Changing a minibinder against a Taibaiella STAS domain protein

The target is a STAS domain-containing protein from Taibaiella.

Target sequence: MEFKIDTKPTYTVITPETGALSANLAEEIRQKIAELTITGSHNFIVNLHNCSDMEIAAGNQLIELHQSLYNQDSSLVFTEVPECVLQTMKQQQFHLSLNLTPSMQEAVDIISMEVLERDLFKEL

Starting binder: SVEEAEKLLKKYLKKLLKFIDIITGEGKELIKLLEKGKIEEALEEVYEILKKKKPSKRIELLKKRYEVVKSFFEKIKKKKKKKKKKKQ

The two are predicted to dock like this:
Amino acid sequence: MEFKIDTKPTYTVITPETGALSANLAEEIRQKIAELTITGSHNFIVNLHNCSDMEIAAGNQLIELHQSLYNQDSSLVFTEVPECVLQTMKQQQFHLSLNLTPSMQEAVDIISMEVLERDLFKEL
Amino acid sequence: SVEEAEKLLKKYLKKLLKFIDIITGEGKELIKLLEKGKIEEALEEVYEILKKKKPSKRIELLKKRYEVVKSFFEKIKKKKKKKKKKKQ
Repeated sequence: MEFKIDTKPTYTVITPETGALSANLAEEIRQKIAELTITGSHNFIVNLHNCSDMEIAAGNQLIELHQSLYNQDSSLVFTEVPECVLQTMKQQQFHLSLNLTPSMQEAVDIISMEVLERDLFKEL
Repeated sequence: SVEEAEKLLKKYLKKLLKFIDIITGEGKELIKLLEKGKIEEALEEVYEILKKKKPSKRIELLKKRYEVVKSFFEKIKKKKKKKKKKKQ
């Protein structure tokens, strides 16, 4: 699977170029994030605008990935989720466990707020 | 320190209030309250604004972030009370 990777100073954008949001794609996203983490990235935005249908198993895998990253002082936000994928996520209640945002601007804002939250935890 | 935590909280809250203003149009006066150091008043107004809004993706995002900042603010208030008692 090919990903478009755009590395910014404080976050990295991962865009799957095509395909269903399948269990295989979710695993490939996890592997790409693991590679990027080794090179120093900690905050990730996954832009899903090119994705089609969603498998339920993928949602559970992404929730596990989100929790793992959160426990490592890292952030994961999904954005530009196609309506068909979003409806599946809502039906399965995945939206309650994931950071889903309508736009890139909101995703960047969530990343910024989570960084500040971690700094607050350290002060408290 | 409590002072650094309050500084970070104000920074966080300022970002949240700008987000609220973009989405609802009702954030400008809250930013003024924050600039005057009136954090508790600003938080109370955020709660009232969000409570009145119809559910949406954006409103739910704001509500989640409001609960985060409120939790931190309450922790800071507790630490300030504890510090004040020690001085007495």

All structures and outcomes described here are computed predictions, and none has been measured in an experiment.

Step 1. The changes are A5->E in the binder's first helix and K57->P in its fourth. A5 rests against the target's last residue, L124, and K57 against target L86. Together they are predicted to destabilize the complex, so the starting binder remains the working design. The variant cannot be placed reliably on the target. Either a charge beside a leucine or a proline in a helix could cause trouble, and this step cannot separate them.

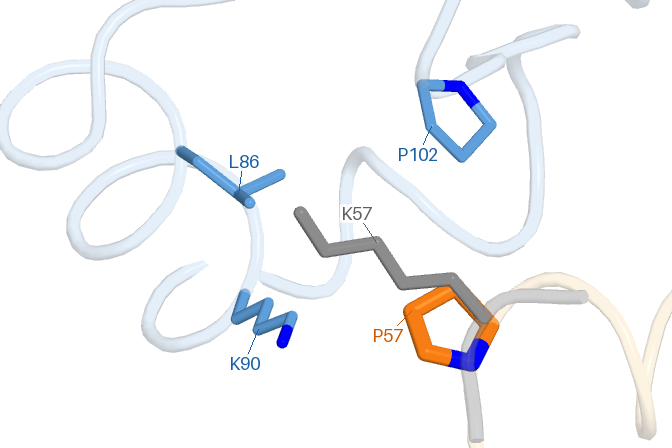
K57->P overlaid on the earlier pose near target L86, K90 and P102, with the old side chain gray, the new one orange and target residues blue. Throughout, dashed lines are the polar contacts of just the one model drawn; the text follows the consensus of the predictions, so the two can differ.

Step 2. A5->S is made alone, at the binder alanine touching target L124. It is predicted to destabilize the complex severely, and no dependable binding pose emerges. Serine adds only a hydroxyl, but it is more polar and less helix-friendly than alanine, which may matter beside a leucine.

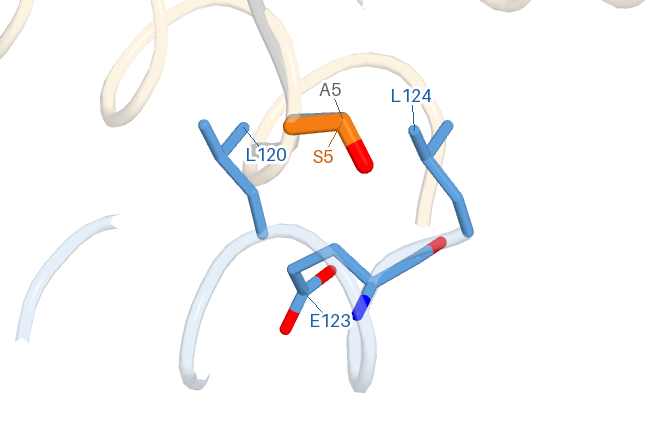
A5->S overlaid on the earlier pose, with target L120, E123 and L124.

Step 3. E4->Y replaces a first-helix glutamate that lies against target E123. The prediction is that this destabilizes the complex, leaving the pose uncertain. Removing an acid from beside another acid looks attractive on paper, and the contacts don't explain the loss. Perhaps the ring is too bulky here.

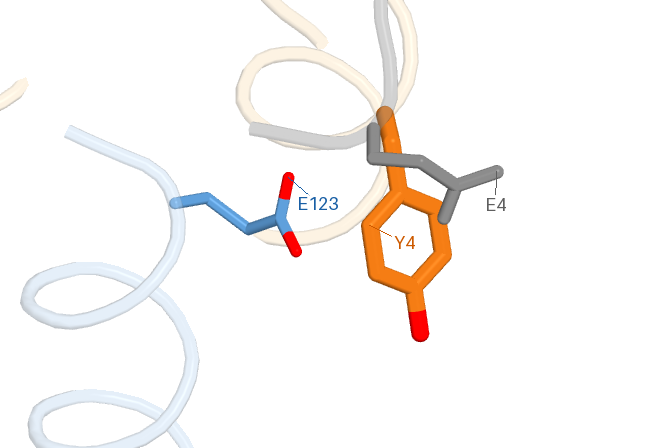
E4->Y beside target E123.

Step 4. K57->P now comes by itself, replacing the lysine that touches target L86. It is predicted to stabilize the complex greatly and enters the working design. P57 sits against target K90 and H95. Further along the helix, binder E60 meets target L96, L61 meets I110, and K64 hydrogen bonds to the backbone of L96. Proline is often tolerated near the start of a helix, and it may seat this one better while removing a positive charge near target K90. This also points to A5->E as the problem in step 1.

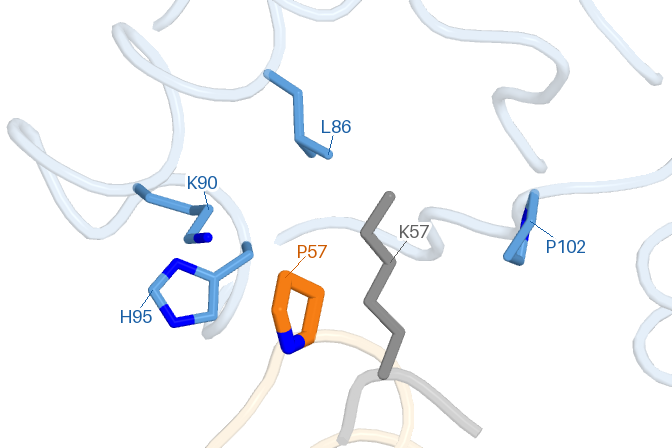
K57->P with target L86, K90, H95 and P102.

Step 5. Next door, R58->E swaps out an arginine that touches target P102 and forms a salt bridge with target E106. A large destabilization of the complex is predicted, and the working design keeps R58. The glutamate still reaches P102, but the bridge is gone. Bringing negative charge toward the acidic E106 is the likely cost.

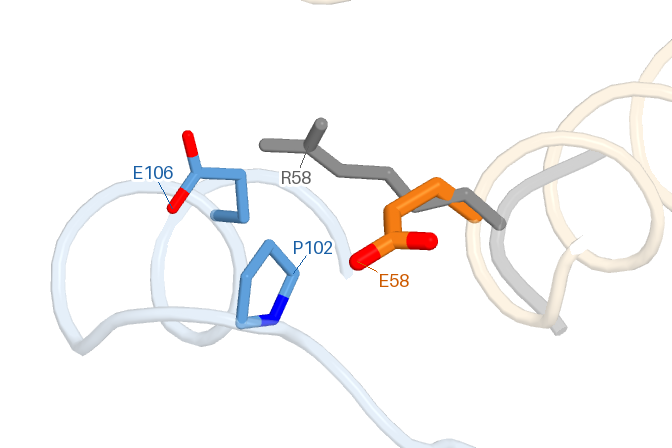
R58->E with target P102 and E106.

Step 6. L8->V and L9->N alter adjacent leucines in the first helix. L8 lies against target D119 and L120, while L9 only grazes L120. The pair is predicted to destabilize the complex badly, with no trustworthy pose. Both replacements favor helices less than leucine and offer less nonpolar surface, so the binder's fold could suffer along with its interface. Neither can be singled out.

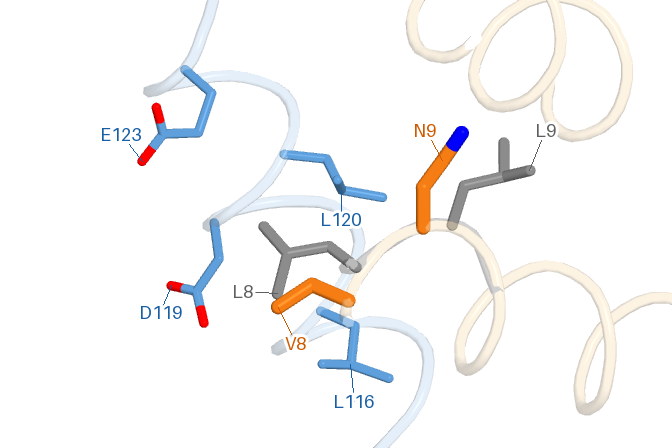
L8->V and L9->N with target L116, D119, L120 and E123.

Step 7. L8->M changes just the leucine facing target D119 and L120. Conservative as it looks, it is predicted to destabilize the complex strongly. M8 keeps those partners and adds target E123, which binder A5 now touches too, but binder K15 loses target S112. The longer, more flexible side chain may nudge the helix out of place. Extra contacts do not necessarily make a better fit.

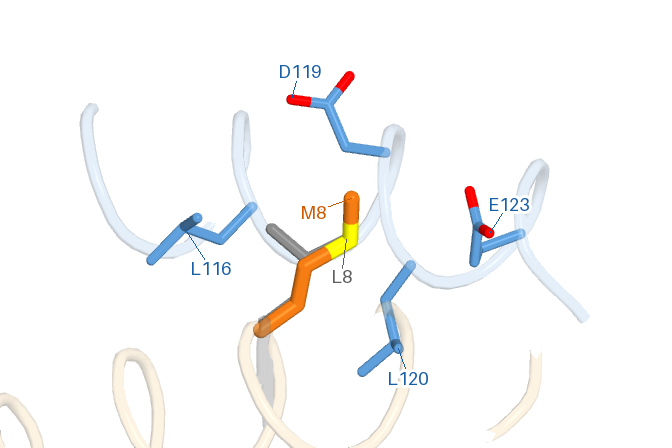
L8->M with target L116, D119, L120 and E123.

Step 8. L61->Y and R65->A both fall in the fourth helix. L61 touches target I110. R65 hydrogen bonds to target N99, lies along M113 and E114, and forms salt bridges with E114 and E117. The combination is predicted to destabilize the complex heavily, and the binder finds no convincing placement. Alanine cannot replace the arginine's polar network, and tyrosine may crowd the leucine's site, though their shares are unknown.

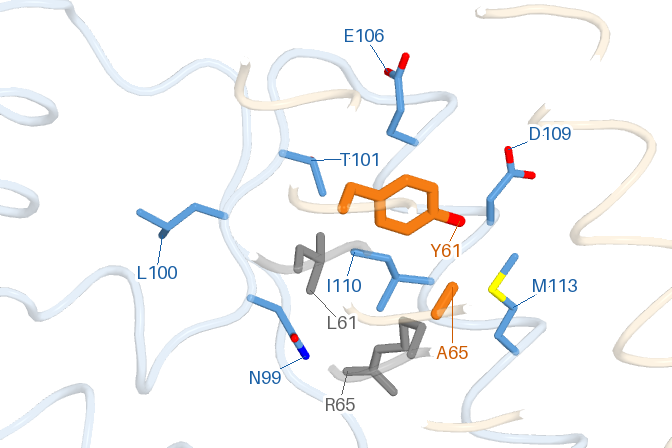
L61->Y and R65->A with target N99, T101, I110, M113 and their neighbors.

Step 9. P57->W and R58->G replace the proline against target K90 and H95 and the arginine against P102 and E106. Here the complex is predicted to be greatly destabilized. W57 lies against target L86, L100, T101 and P102, G58 makes no lasting contact, and binder E60 and K64 both lose target L96. The large ring may displace the helix, or the glycine may loosen it.

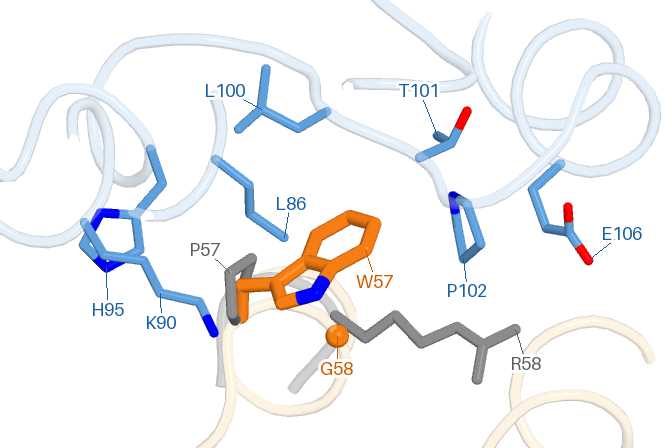
P57->W and R58->G with target L86, K90, H95, L100, T101, P102 and E106.

Step 10. L16->T changes a first-helix leucine in contact with target M113. This is predicted to destabilize the complex by a wide margin. T16 hardly reaches M113. Binder L9 gains contact with target L120, but Y12 loses its hydrogen bond and R65 its salt bridge to target E117, and K15 leaves target S112. Such scattered losses suggest that leucine's nonpolar bulk helps hold the binder's helices in position.

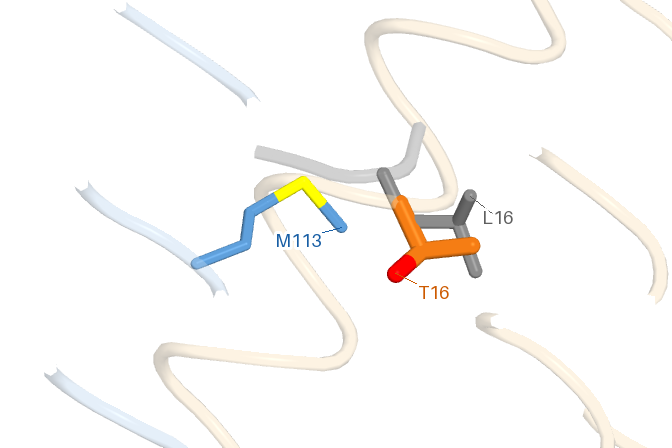
L16->T beside target M113.

Step 11. S1->Y and Y12->H come together. The backbone of S1, at the binder's tip, hydrogen bonds to target E123. Y12 lies across target M113, L116 and E117 and hydrogen bonds to E117. The computed result is a much destabilized complex with no reliable pose. Histidine is shorter and more polar than tyrosine and may fail to span that patch, but S1->Y could contribute as well.

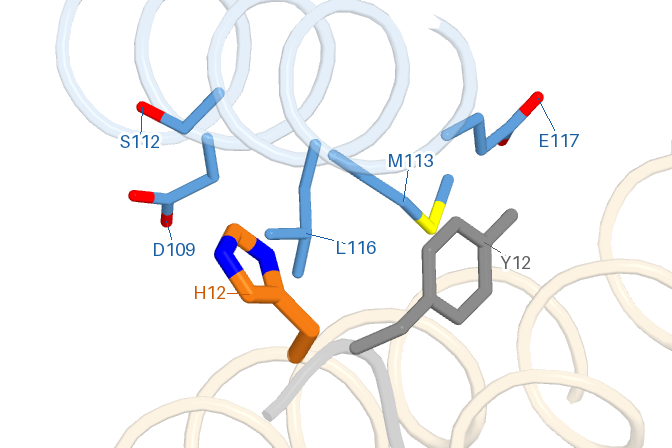
Y12->H with target D109, S112, M113, L116 and E117.

Step 12. F19->N replaces a first-helix ring that rests on target E106, D109 and I110. The change is predicted to stabilize the complex and is carried forward alongside P57. N19 hydrogen bonds to D109, although binder L16 slips away from target M113. This patch is largely acidic, so a small amide that donates a hydrogen bond probably suits it better than a greasy ring covering carboxylates.

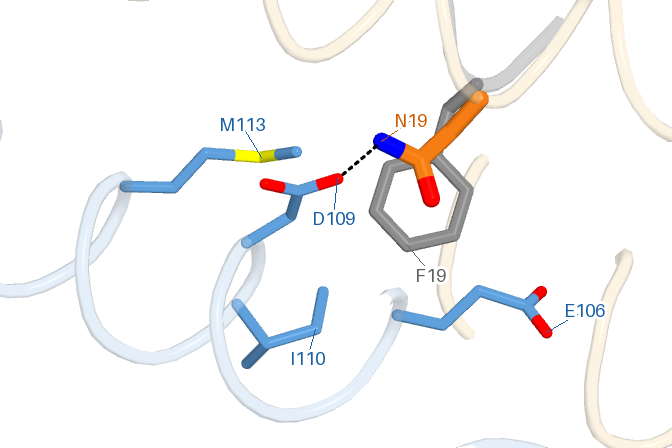
F19->N with target E106, D109, I110 and M113.

Step 13. R58->K and F72->K put lysines into the fourth helix. R58 touches target P102 and pairs with E106, while F72 nestles among target E117, L120, F121 and L124. They are predicted to destabilize the complex sharply. K58 moves to target H95 and L96 and hydrogen bonds to the backbone of H95, L96 and L98. K72 retains only L120 and L124. Binder L16 regains target M113, but N19 loses its bond to D109, and P57 leaves K90 and H95. The binder seems to shift, plausibly because a charge fits poorly in F72's hydrophobic site, though neither change is isolated.

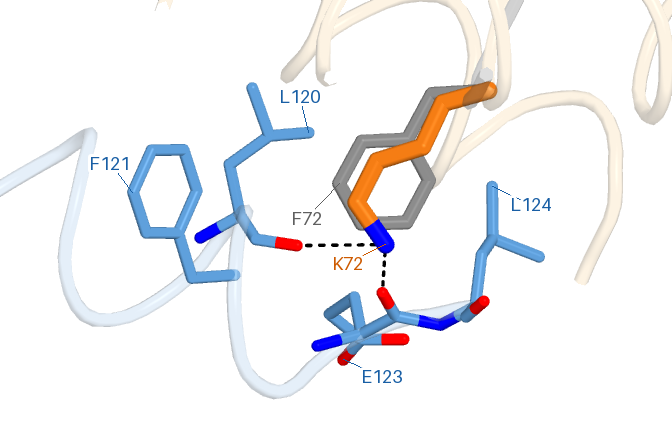
F72->K with target L120, F121, E123 and L124, the old binder overlaid on the new pose.

Step 14. K11->H and E60->Q alter one residue in each contacting helix. K11 leans on target L116, and E60 on target L96. The model predicts that they destabilize the complex considerably. Both new side chains keep the same partners, so the contacts offer no explanation. The lost charges might have mattered within the binder.

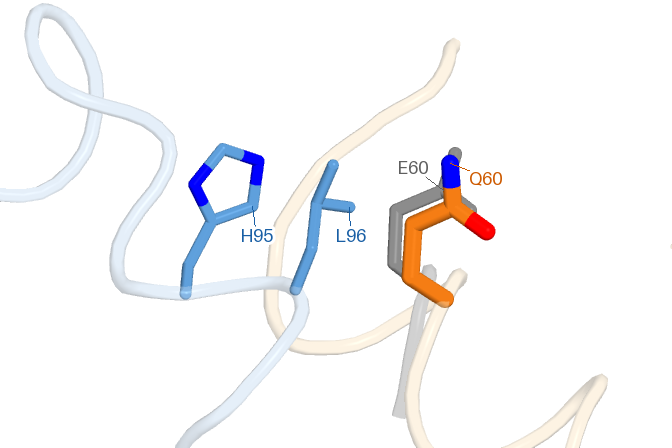
E60->Q with target H95 and L96.

Step 15. A5->T revisits the binder alanine beside target L124. It is predicted to destabilize the complex drastically, and the pose becomes uncertain. Glutamate, serine and threonine are all larger and more polar than alanine, so this looks like a tight spot that needs a small nonpolar residue.

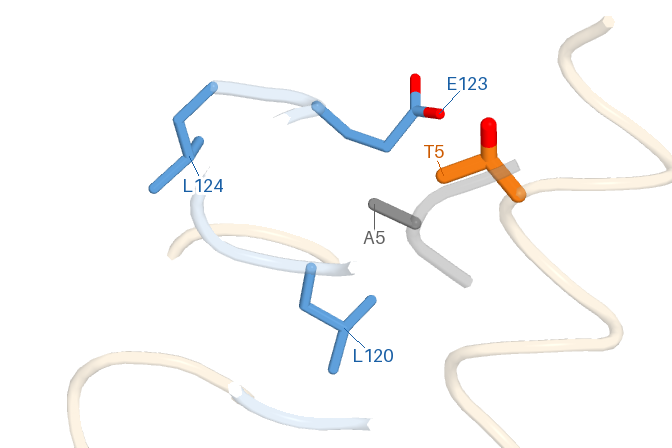
A5->T with target L120, E123 and L124.

Step 16. L16->A shortens a leucine that by now only brushes target M113. The complex is predicted to be deeply destabilized, with no credible pose. Alanine is good in helices, so the shortcoming it shares with threonine is probably lost bulk. With so little target contact at stake, L16 may mainly support the binder's own structure.

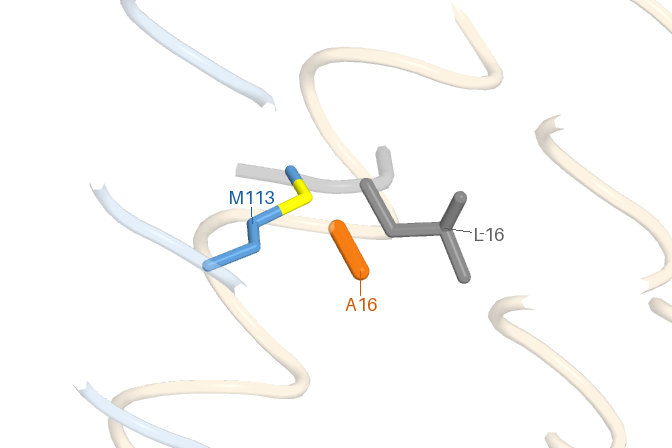
L16->A beside target M113.

Step 17. I22->R changes a first-helix residue with no persistent target contact, and R58->F replaces the arginine that touches target P102 and pairs with E106. Together they are predicted to stabilize the complex, and both join the working design. R22 lies against target Q105 and forms salt bridges with E106 and D109, while F58 covers target T101, P102 and E106. Binder L16 regains M113, N19 settles against D109, and P57 adds L100. R22 appears to take over the charge pairing, freeing position 58 for a ring against proline. Neither change is tried alone, so the credit belongs to the pair.

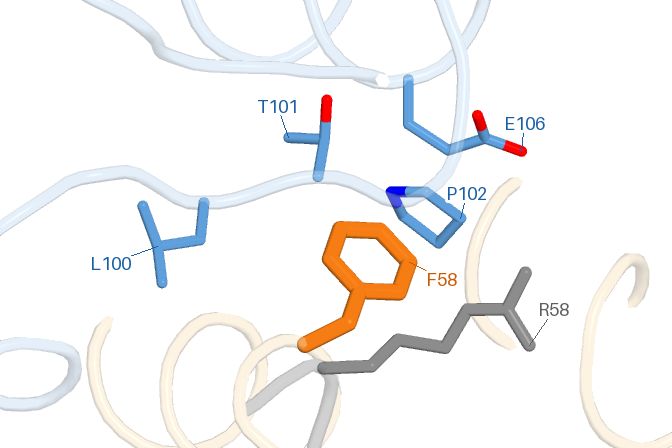
R58->F with target L100, T101, P102 and E106.

Step 18. E4->D shortens the binder glutamate beside target E123. It is predicted to leave the complex about as stable as before, and the working design keeps E4. D4 holds a like charge close to E123 at no evident cost. This position seems to tolerate either acid better than the tyrosine of step 3.

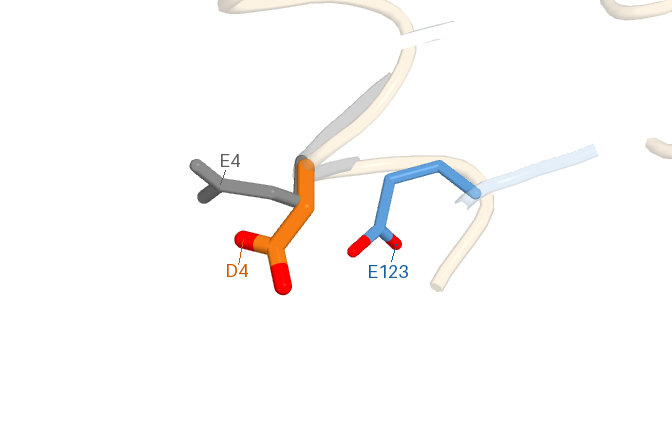
E4->D beside target E123.

The best design overall is the one from step 17. It carries F19->N, I22->R, K57->P and R58->F, has a confidently modelled interface, and is predicted to form a much more stable complex than the starting binder.

Final binder: SVEEAEKLLKKYLKKLLKNIDRITGEGKELIKLLEKGKIEEALEEVYEILKKKKPSPFIELLKKRYEVVKSFFEKIKKKKKKKKKKKQ

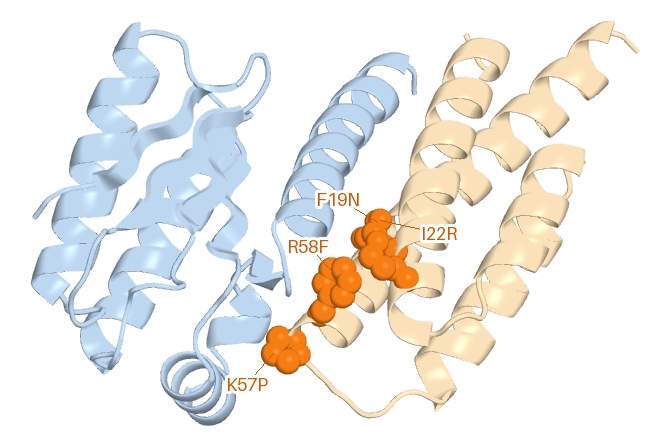
The whole final complex, with the target pale blue, the binder pale orange and side chains that differ from the start as orange spheres.

For this target, the predictions favor two binder helices whose chemistry follows the target's long final helix. At its hydrophobic end, around target L120, F121 and L124, they favor a small alanine at binder position 5, leucine at 8 and the retained phenylalanine at 72. In the middle, binder Y12 and R65 combine contact with target M113 and polar bonds to E117, although they, like F72, are only changed in pairs. Binder L16 appears to supply supporting bulk.

At the acidic end, around target E106 and D109, the predictions favor hydrogen-bond donors and positive charge: asparagine at binder position 19, and arginine at 22 together with phenylalanine at 58 over target P102. Proline at 57, against target K90 and H95, gives the largest predicted gain and brings binder E60 and K64 to target L96.

The predictions argue against polar residues at binder position 5, tyrosine at 4, smaller side chains at 16, an acid at 58 and even methionine at 8. Less certainly, they disfavor a charge at 72 and removing the arginine at 65.